Mutating an antibody Fv against a bacterial peroxiredoxin

The target was a protein annotated as a peroxiredoxin from the Terrabacteria group, possibly a single domain of it. Its binding site spanned helices, strands and loops, with a hydrophobic patch and several acidic side chains.

Target sequence: MTGKAVISLTTGLEDPERVTVAFLVAVGAAEEGRPTLMFLTKEAVRLVVPGTATGTACTGCPPLETLMKRYRAAGGTYLACPICVDAKGLDGTGFIDGAEVGGTVPMWRWIGDEGATTFSY

Starting Fv: VH: DVQLVESGGGLVQPGGSRKLSCSASGFTLSNSRMHWVRQAPEKGLEWVAYINKGDGNIYYADTVKGRFTISRDDPKNTLFLQMTSLRSEDTAMYYCVREAIRYDYYLFDFWGQGTTLTVSS VL: DIVMTQATSSVPVTPGESVSISCRSSKSLKQLILGSKLYWFLQRPGQSPQLLIYRASNRLSGVPDRFSGSGSGTAFTLTISRLEAEDVGVYYCMQQEEYPLTFGAGTKLELK

A model of the two together, with the target as the first chain:
């Protein structure tokens, strides 16, 4: 039985290498058949604005946009904190496929009683 | 306590102009997402316009685009709907509606009592 | 635009009975992590609308537990058990999946 995974990401493209590592972990979880959620706060909420990941690739890394496509194709989803969405002047209606606006209560409801393996970036 | 009070309706001739006001109390209006929703006599609800918090995005229904302008006066804590080129189809009760974060969700949590606009010769 | 359809325009009711109101969307309202962006409002006679159910199935604080919402994708239902006389009025569904936001035409509950 494959348990859930949550990847908490607070960093946006001010640190592309950290973001890329977070997505490598998330893709690994999702492609191994784990239900996987990326919980986005602070600058990371911008990552689900269409076009933001285009052209991002750290040296020796896969392109970020490619990792995000793999993540979604494997069923991975995103939850962007509404306080952070508001702080960045976003409203979430134009976010990429697989992304929703929601805070910690919806995240804990998604985790449920079975729990989740968690990583923080 | 949260309160929304609409005013400025009344009788207007076709082709005329009118500015509706919505006075807010119990919260800072510019920190909320605000909407205008209208209801024609004996008809259902129609969303009209949206203004995000701060200096964020504005959206309009196609039926009013180019004729209506949503705005607000932050010092007066007041939302406006400037209407021009009015048609008989614009006859309706106009509601001011707040969308705020409750329980980590965006909710349409407060409606004003409405102000009636009648467009007739 | 997403069309919201409430096929039944009026339902005569008697206090104490259970009643269900249907709402269908022309496009699937996604349910990835949370419930669909589908909301139920009640407009009592002479009053402005009030929110009852958010994200398809969650009751707003203060809404009696006789109100329940269900459904996903394109088909949604509001159920009222042990209906009370104060529950009469017009019930609207609304989608917030995309702009423009759209409402169903409403379903009126009225006493027999």
């Amino acid at each position: 039985m494959t348990g859930k995974a949550v990847i908490s990401l607070t960093t946006g493209l001010e640190d592309p290498e950290r973001v890329t590592v977070a997505f490598l972990v998330a893709v690994g979880a999702a492609e191994e058949g784990r239900p996987t959620l990326m919980f986005l706060t602070k600058e990371a909420v911008r990552l689900v604005v269409p076009g933001t990941a285009t052209g991002t690739a750290c040296t020796g890394c896969p392109p970020l946009e490619t990792l995000m496509k793999r993540y979604r194709a494997a069923g991975g989803t995103y939850l962007a904190c509404p306080i952070c969405v508001d702080a960045k002047g976003l409203d979430g209606t134009g976010f990429i496929d697989g992304a929703e606006v929601g805070g910690t209560v919806p995240m804990w409801r998604w985790i449920g009683d079975e729990g989740a393996t968690t990583f923080s970036y | 306590d949260v309160q929304l009070v609409e005013s400025g309706g009344g009788l207007v001739q076709p082709g005329g102009s009118r500015k509706l006001s919505c006075s807010a109390s119990g919260f800072t209006l510019s920190n909320s997402r605000m909407h205008w929703v209208r209801q024609a006599p004996e008809k259902g609800l129609e969303w009209v316009a949206y203004i995000n918090k701060g200096d964020g995005n504005i959206y309009y229904a196609d039926t009013v685009k180019g004729r209506f302008t949503i705005s607000r006066d932050d010092p007066k804590n007041t939302l406006f709907l400037q209407m021009t080129s009015l048609r008989s189809e614009d006859t309706a009760m106009y509601y001011c509606v707040r969308e705020a974060i409750r329980y980590d969700y965006y909710l349409f949590d407060f409606w004003g009592q409405g102000t009636t606009l009648t467009v007739s010769s | 635009d997403i069309v919201m359809t409430q096929a039944t325009s009026s339902v005569p009711v008697t206090p104490g009975e259970s009643v269900s109101i249907s709402c269908r969307s022309s496009k699937s309202l996604k349910q990835l992590i949370l419930g669909s962006k589908l909301y139920w409002f009640l407009q009592r006679p002479g009053q402005s609308p009030q929110l009852l159910i958010y994200r398809a199935s969650n009751r707003l604080s203060g809404v009696p537990d006789r109100f329940s919402g269900s459904g996903s994708g394109t088909a949604f239902t509001l159920t009222i058990s042990r209906l009370e006389a104060e529950d009469v009025g017009v019930y609207y569904c609304m989608q917030q999946e995309e702009y423009p936001l759209t409402f169903g035409a409403g379903t009126k509950l009225e006493l027999k």

All structures were computed rather than measured, and every verdict on binding was a prediction drawn from scoring a modeled interface. Binder residues carry H: or L: for the heavy or light chain and are numbered sequentially along each chain. Unprefixed residues belong to the target.

In the starting model, H:Arg33 and H:Lys53 formed salt bridges with Asp86, L:Lys30 with Asp97, and L:Arg55 with Glu100. CDR-H3 lay against Pro82 and the stretch from Val101 to Pro106, while CDR-L1 reached the hydrophobic patch around Leu79 and Trp110. Each mutant was compared with its parent, the best design up to that point.

Mutant 1 combined H:Y59F in CDR-H2 with H:I101F in CDR-H3 and ranked lower than the parent. H:Tyr59 had only grazed Asp91 and Thr93, while H:Ile101 had rested on Pro82. The mutant could not be placed reliably on the target. A phenyl ring may have been too bulky beside Pro82, but its effect could not be separated from the loss of the tyrosine hydroxyl.

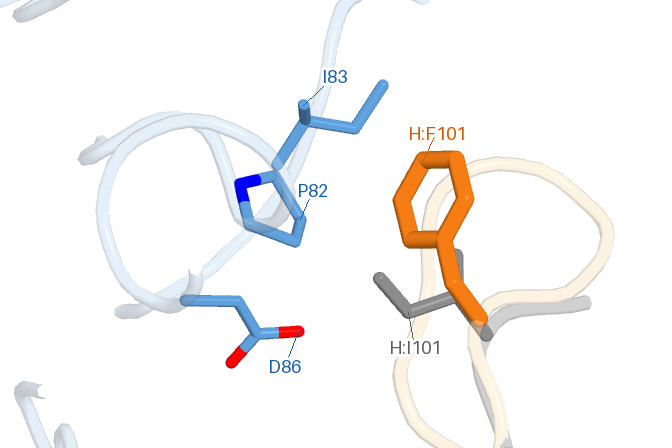
H:I101F beside Pro82, Ile83 and Asp86, with the old side chain in gray, the new one in orange and target residues in blue. In every panel, a dashed line is a polar contact in that particular model; the discussion ignores those that don't recur across predictions.

Mutant 2, L:Y99K in CDR-L3, ranked about level with the parent and was not kept. The tyrosine had packed against Thr93, whereas the lysine hardly reached it. That packing therefore seemed to contribute little.

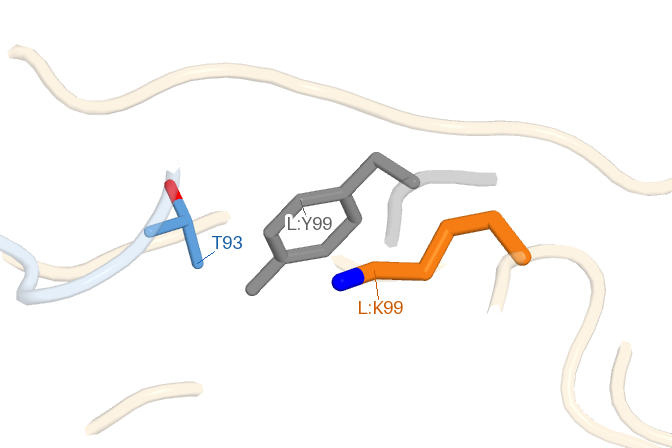
L:Y99K next to the target's Thr93.

Mutant 3, H:Y106I in CDR-H3, was predicted to bind more weakly. The tyrosine had contacted Pro82, Asp86 and Val101, with hydrogen bonds to Asp86 and the Pro82 backbone. No dependable pose emerged for isoleucine, which is shorter, lacks a flat ring and cannot hydrogen-bond through its side chain.

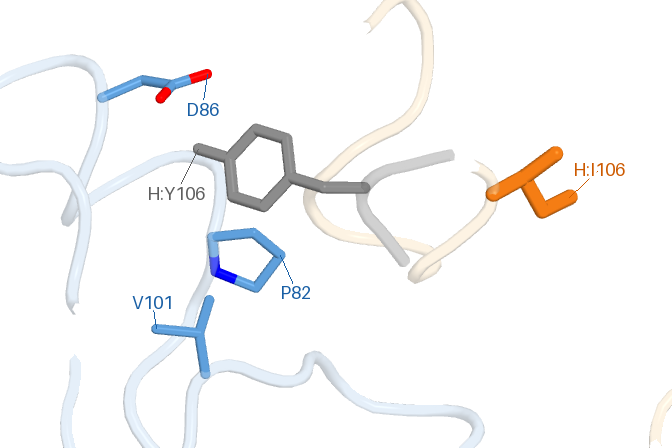
H:Y106I laid onto the parent's pose, with Pro82, Asp86 and Val101.

Mutant 4 paired L:Q31K with L:I33E in CDR-L1 and was inferior by the score. L:Gln31 had merely brushed Glu100. L:Ile33 had nestled among Leu37, Thr77, Tyr78, Leu79, Glu100 and Trp110, its backbone hydrogen-bonded to Glu100. The mutant's binding mode was uncertain. Putting a carboxylate into a largely hydrophobic patch beside another acid was the likelier cause, although neither mutation was tested alone.

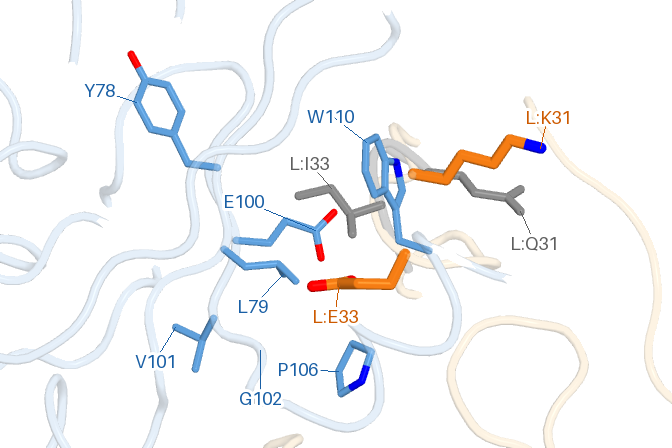
L:I33E and L:Q31K with target residues including Leu79, Glu100 and Trp110.

Mutant 5, H:D55G in CDR-H2, ranked higher and became the parent. Neither aspartate nor glycine made a lasting target contact, but nearby H:Tyr50 gained a hydrogen bond to Asp91. The benefit was presumably indirect. Glycine may have let the loop settle differently, or removing a negative charge may have eased repulsion from the acidic site.

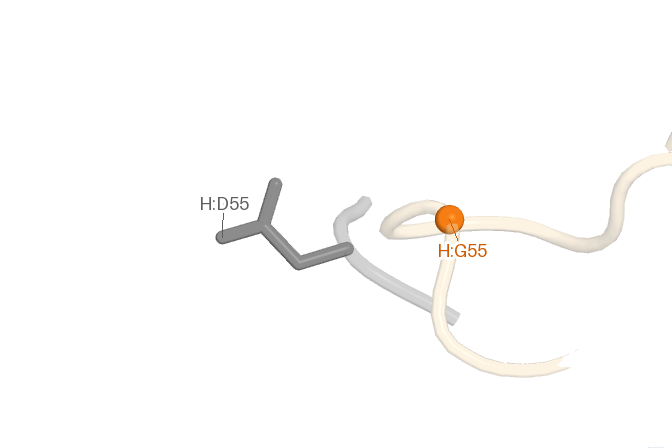
H:D55G, with no target residue close enough to be drawn.

Mutant 6 carried H:R33Y in CDR-H1 together with H:Y106S and was expected to be a far weaker binder. H:Arg33 had formed a salt bridge with Asp86, packed against Asp91 and hydrogen-bonded to the Asp91 backbone. H:Tyr106 had also bonded to Asp86 while touching Pro82 and Val101. The model found no convincing arrangement for the mutant. Replacing both of these Asp86 partners at once plausibly undermined that side of the interface.

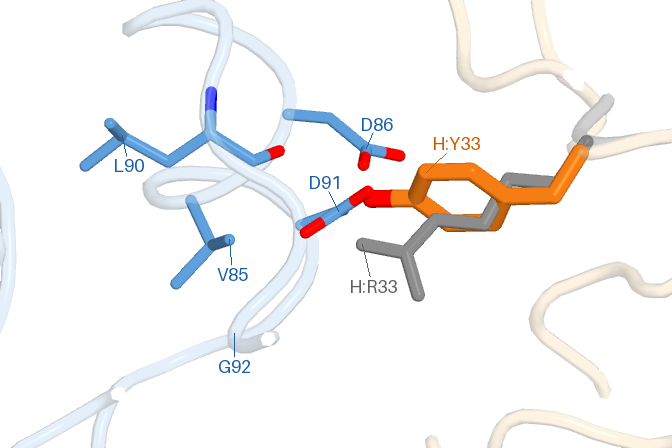
H:R33Y laid onto the parent's pose, near Asp86, Leu90 and Asp91.

Mutant 7, H:Y106A, ranked far lower. Its placement was unreliable, but a methyl group could hardly span Pro82, Asp86 and Val101 as the tyrosine ring had, and it offered Asp86 no hydrogen bond. Trimming this side chain alone was enough for a large predicted loss.

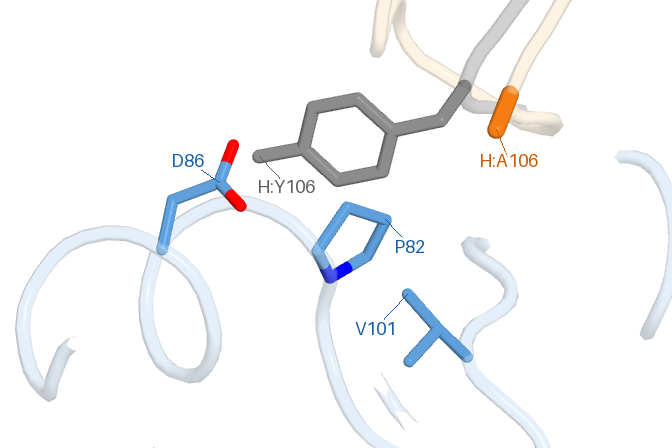
H:Y106A with the target's Pro82, Asp86 and Val101.

Mutant 8 joined H:R33Y to L:I33V and was predicted to bind more weakly. H:Tyr33 lost the arginine's salt bridge and hydrogen bond and only skimmed Asp91, Gly92 and Thr93. L:Val33 kept the backbone bond to Glu100 and the packing with Leu79, Glu100 and Trp110, but no longer reached Leu37, Thr77 or Tyr78. Elsewhere, L:Tyr54 gained a hydrogen bond to Arg109, while the H:Tyr50 bond to Asp91 and some packing at Asp86 and Pro82 disappeared. Losing a positive charge beside the acids seemed the likelier cost, though the pair left this unproven.

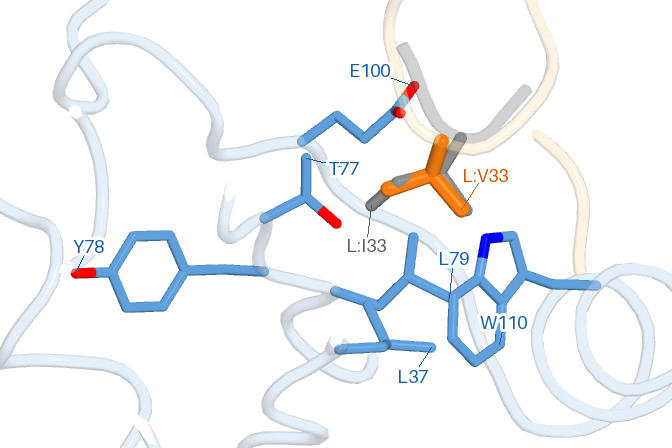
L:I33V among Leu37, Thr77, Tyr78, Leu79, Glu100 and Trp110.

Mutant 9, H:Y105W in CDR-H3 with L:Y99D, was roughly equivalent by the score, so the parent stayed. The tryptophan extended the tyrosine's contact with Pro106 to Leu79, Val101 and Gly102, while L:Asp99 let go of Thr93. L:Leu34 shifted its packing from Glu100 to Arg109, and H:Arg33 stopped packing against Asp91. Gains and losses may have cancelled, or each may have mattered little.

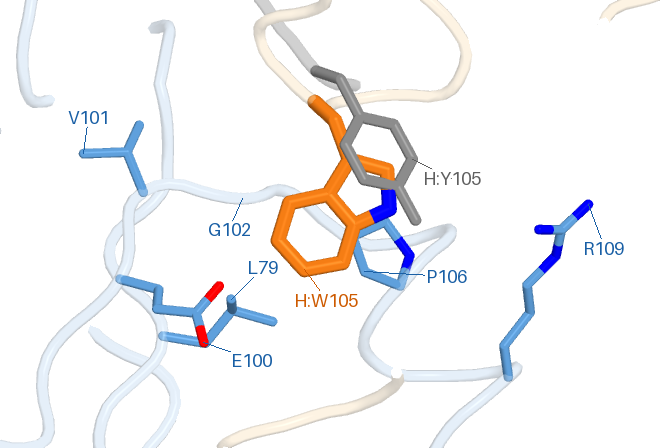
H:Y105W with target residues including Leu79, Val101, Gly102 and Pro106.

Mutant 10, H:Y106D, was predicted to bind far more weakly. No trustworthy pose was obtained. Aspartate removed the ring that had covered Pro82 and Val101, and probably set a negative charge near Asp86, where tyrosine had offered a hydrogen bond.

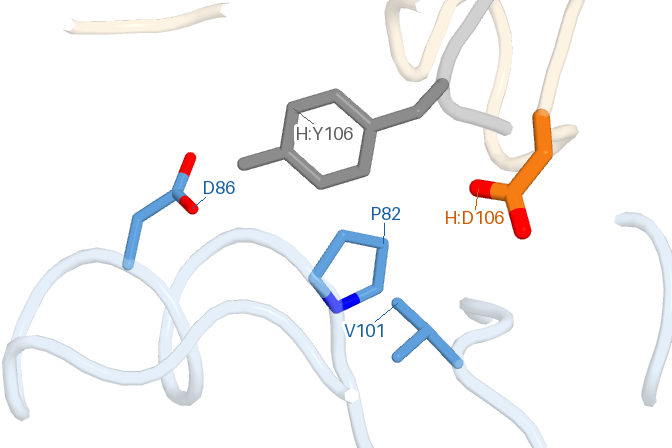
H:Y106D beside Pro82, Asp86 and Val101.

Mutant 11, H:Y103E in CDR-H3, was superior by the score and was carried forward alongside H:D55G. Both side chains made only glancing contact with Val105 and Pro106, and the backbone of L:Leu34 gained a hydrogen bond to Glu100. The direct contacts explained little, but Arg109 lay nearby, so the glutamate may have profited from a local positive charge.

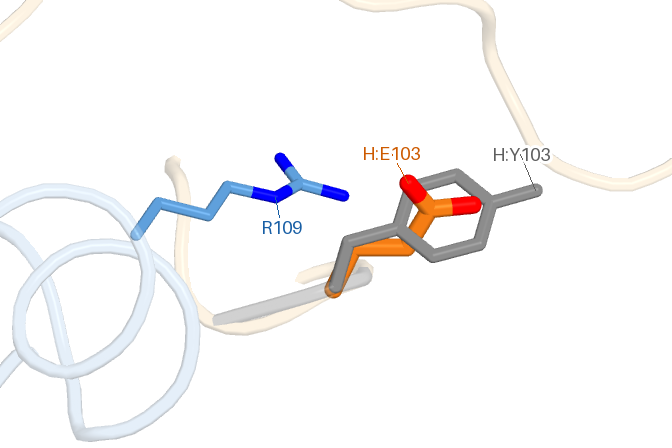
H:Y103E and the target's Arg109.

Mutant 12 combined L:L32Y with L:I33V in CDR-L1 and was expected to be a stronger binder, making it the new parent. L:Tyr32 lay against Gly98 and Glu100 as leucine had. L:Val33 again held Leu79, Glu100 and Trp110 while giving up the rest of the patch. In the heavy chain, H:Arg33 gained a salt bridge to Asp91, and H:Tyr50 traded its Asp91 bond for bonding and packing with Thr93. Packing of H:Lys53 on Asp86 and of H:Ile101 on Ile83 was lost. These distant changes suggested that the Fv had reseated, an effect assignable to neither mutation alone.

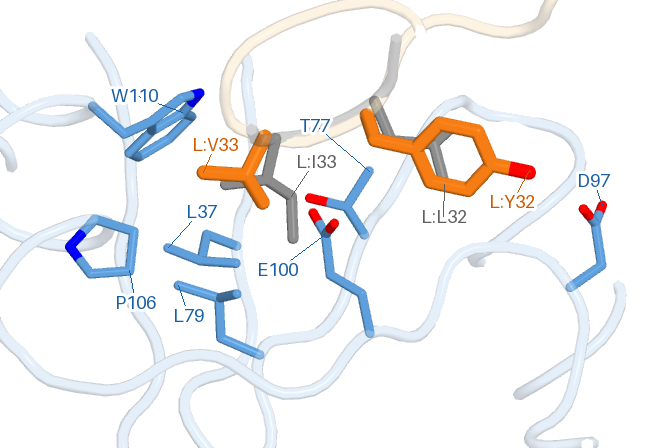
L:I33V and L:L32Y with target residues including Leu79, Asp97, Glu100 and Trp110.

Mutant 13, H:N52Y in CDR-H2 with L:K30E in CDR-L1, ranked far lower. H:Asn52 had packed only against Asp91. The tyrosine covered Gly89, Leu90 and Asp91 and hydrogen-bonded to Asp86 and the Leu90 backbone, while neighboring contacts rearranged and H:Tyr50 left Thr93 for Asp91. L:Glu30 lost the lysine's salt bridge to Asp97 and found no steady replacement. Repulsion from Asp97 may have outweighed the added contacts, although the CDR-H2 rearrangement could also have been costly.

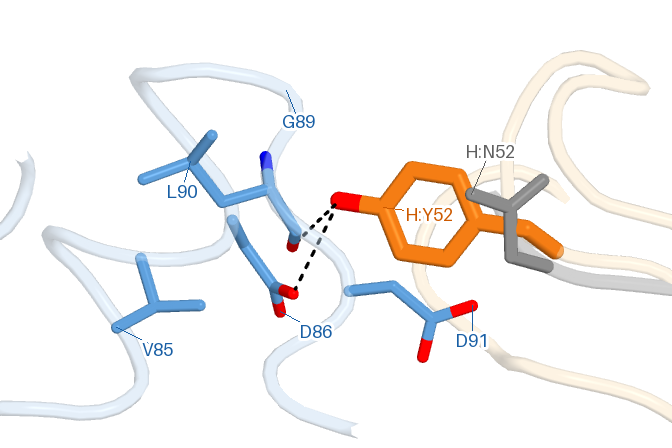
H:N52Y near Asp86, Gly89, Leu90 and Asp91, with the parent laid onto the mutant's pose.

Mutant 14, H:Y106H, was greatly inferior by the score. In this parent the tyrosine packed only against Val101, whereas histidine touched Pro82 and Asp86 and hydrogen-bonded to the latter. H:Asp104 gained a bond to Thr104, but H:Tyr105 lost its bond to Glu100, and H:Tyr50 and H:Tyr59 no longer packed against Thr93. The local contacts did not account for so large a drop. A hydrogen bond to Asp86 was apparently no substitute for the larger, less polar ring.

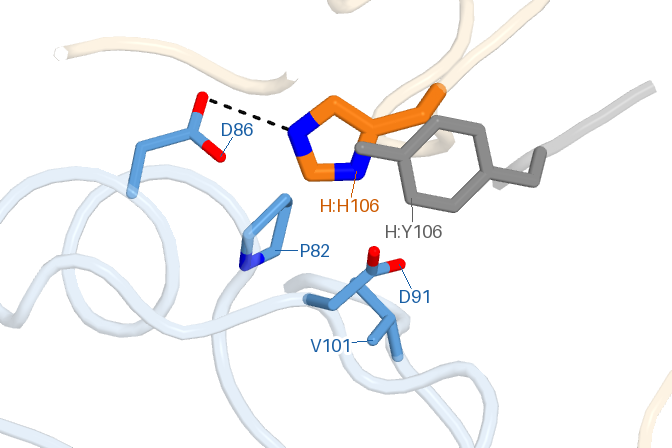
H:Y106H with Pro82, Asp86, Asp91 and Val101.

Mutant 15, H:N52I, was expected to be a weaker binder. Isoleucine sat against Asp91 as asparagine had, but H:Lys53 lost its packing and backbone bond there, and H:Asn57 came away from Thr93. Hydrogen bonds appeared from H:Asp104 to Thr104 and from H:Tyr106 to Asp86. A branched hydrophobic residue may have disturbed the fit of CDR-H2 against this polar loop.

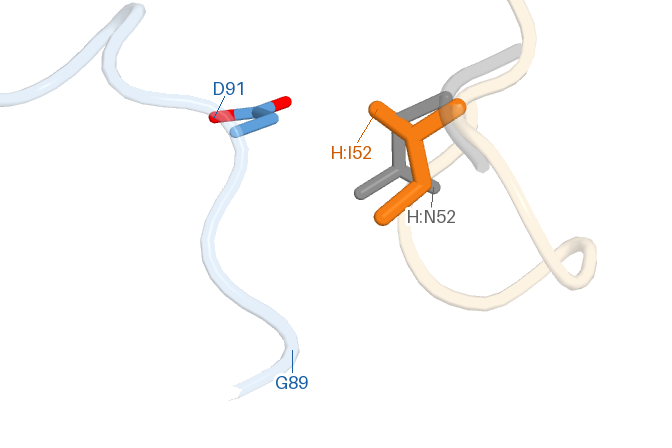
H:N52I near Gly89 and Asp91, with the parent laid onto the mutant's pose.

The best design overall was mutant 12, carrying H:D55G, H:Y103E, L:L32Y and L:I33V. It ranked far higher than the starting Fv, and its interface was predicted with moderate confidence.

Final Fv: VH: DVQLVESGGGLVQPGGSRKLSCSASGFTLSNSRMHWVRQAPEKGLEWVAYINKGGGNIYYADTVKGRFTISRDDPKNTLFLQMTSLRSEDTAMYYCVREAIREDYYLFDFWGQGTTLTVSS VL: DIVMTQATSSVPVTPGESVSISCRSSKSLKQYVLGSKLYWFLQRPGQSPQLLIYRASNRLSGVPDRFSGSGSGTAFTLTISRLEAEDVGVYYCMQQEEYPLTFGAGTKLELK

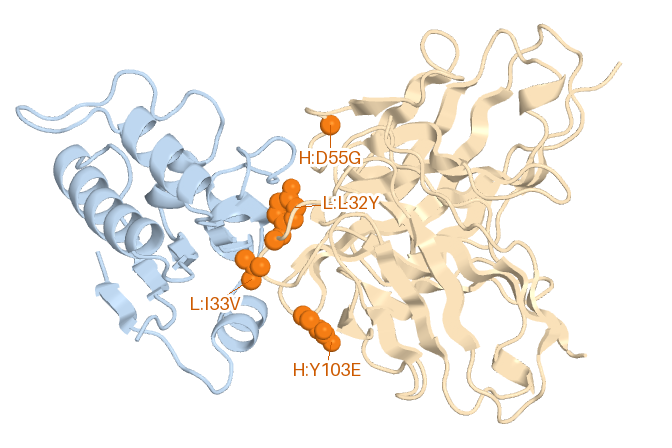
The final complex, with the target in pale blue, the binder in pale orange and side chains that differ from the start as orange spheres.

Taken together, the predictions favored a binder that matched the target's local charges. In the final model H:Arg33 paired with Asp91, H:Lys53 with Asp86, L:Lys30 with Asp97 and L:Arg55 with Glu100, while H:Glu103 formed a salt bridge with Arg109. H:Asp104 bonded to the backbone from Gly103 to Val105, and H:Tyr105 lay over Gly102 and Pro106. The clearest preference was for H:Tyr106. Every replacement ranked lower, with isoleucine the least damaging, which suggested a need for bulk and nonpolar surface.

In CDR-L1 the predictions favored a branched hydrophobic residue against Leu79 and Trp110, best seen as L:Val33 beside L:Tyr32. In CDR-H2 they favored the small, polar H:Asn52 and the flexible H:Gly55, while L:Tyr99 in CDR-L3 appeared tolerant of change. They argued against removing positive charges that faced the target's acids, placing carboxylates beside Asp86, Asp97 or the hydrophobic patch, and adding bulk merely to make more contacts.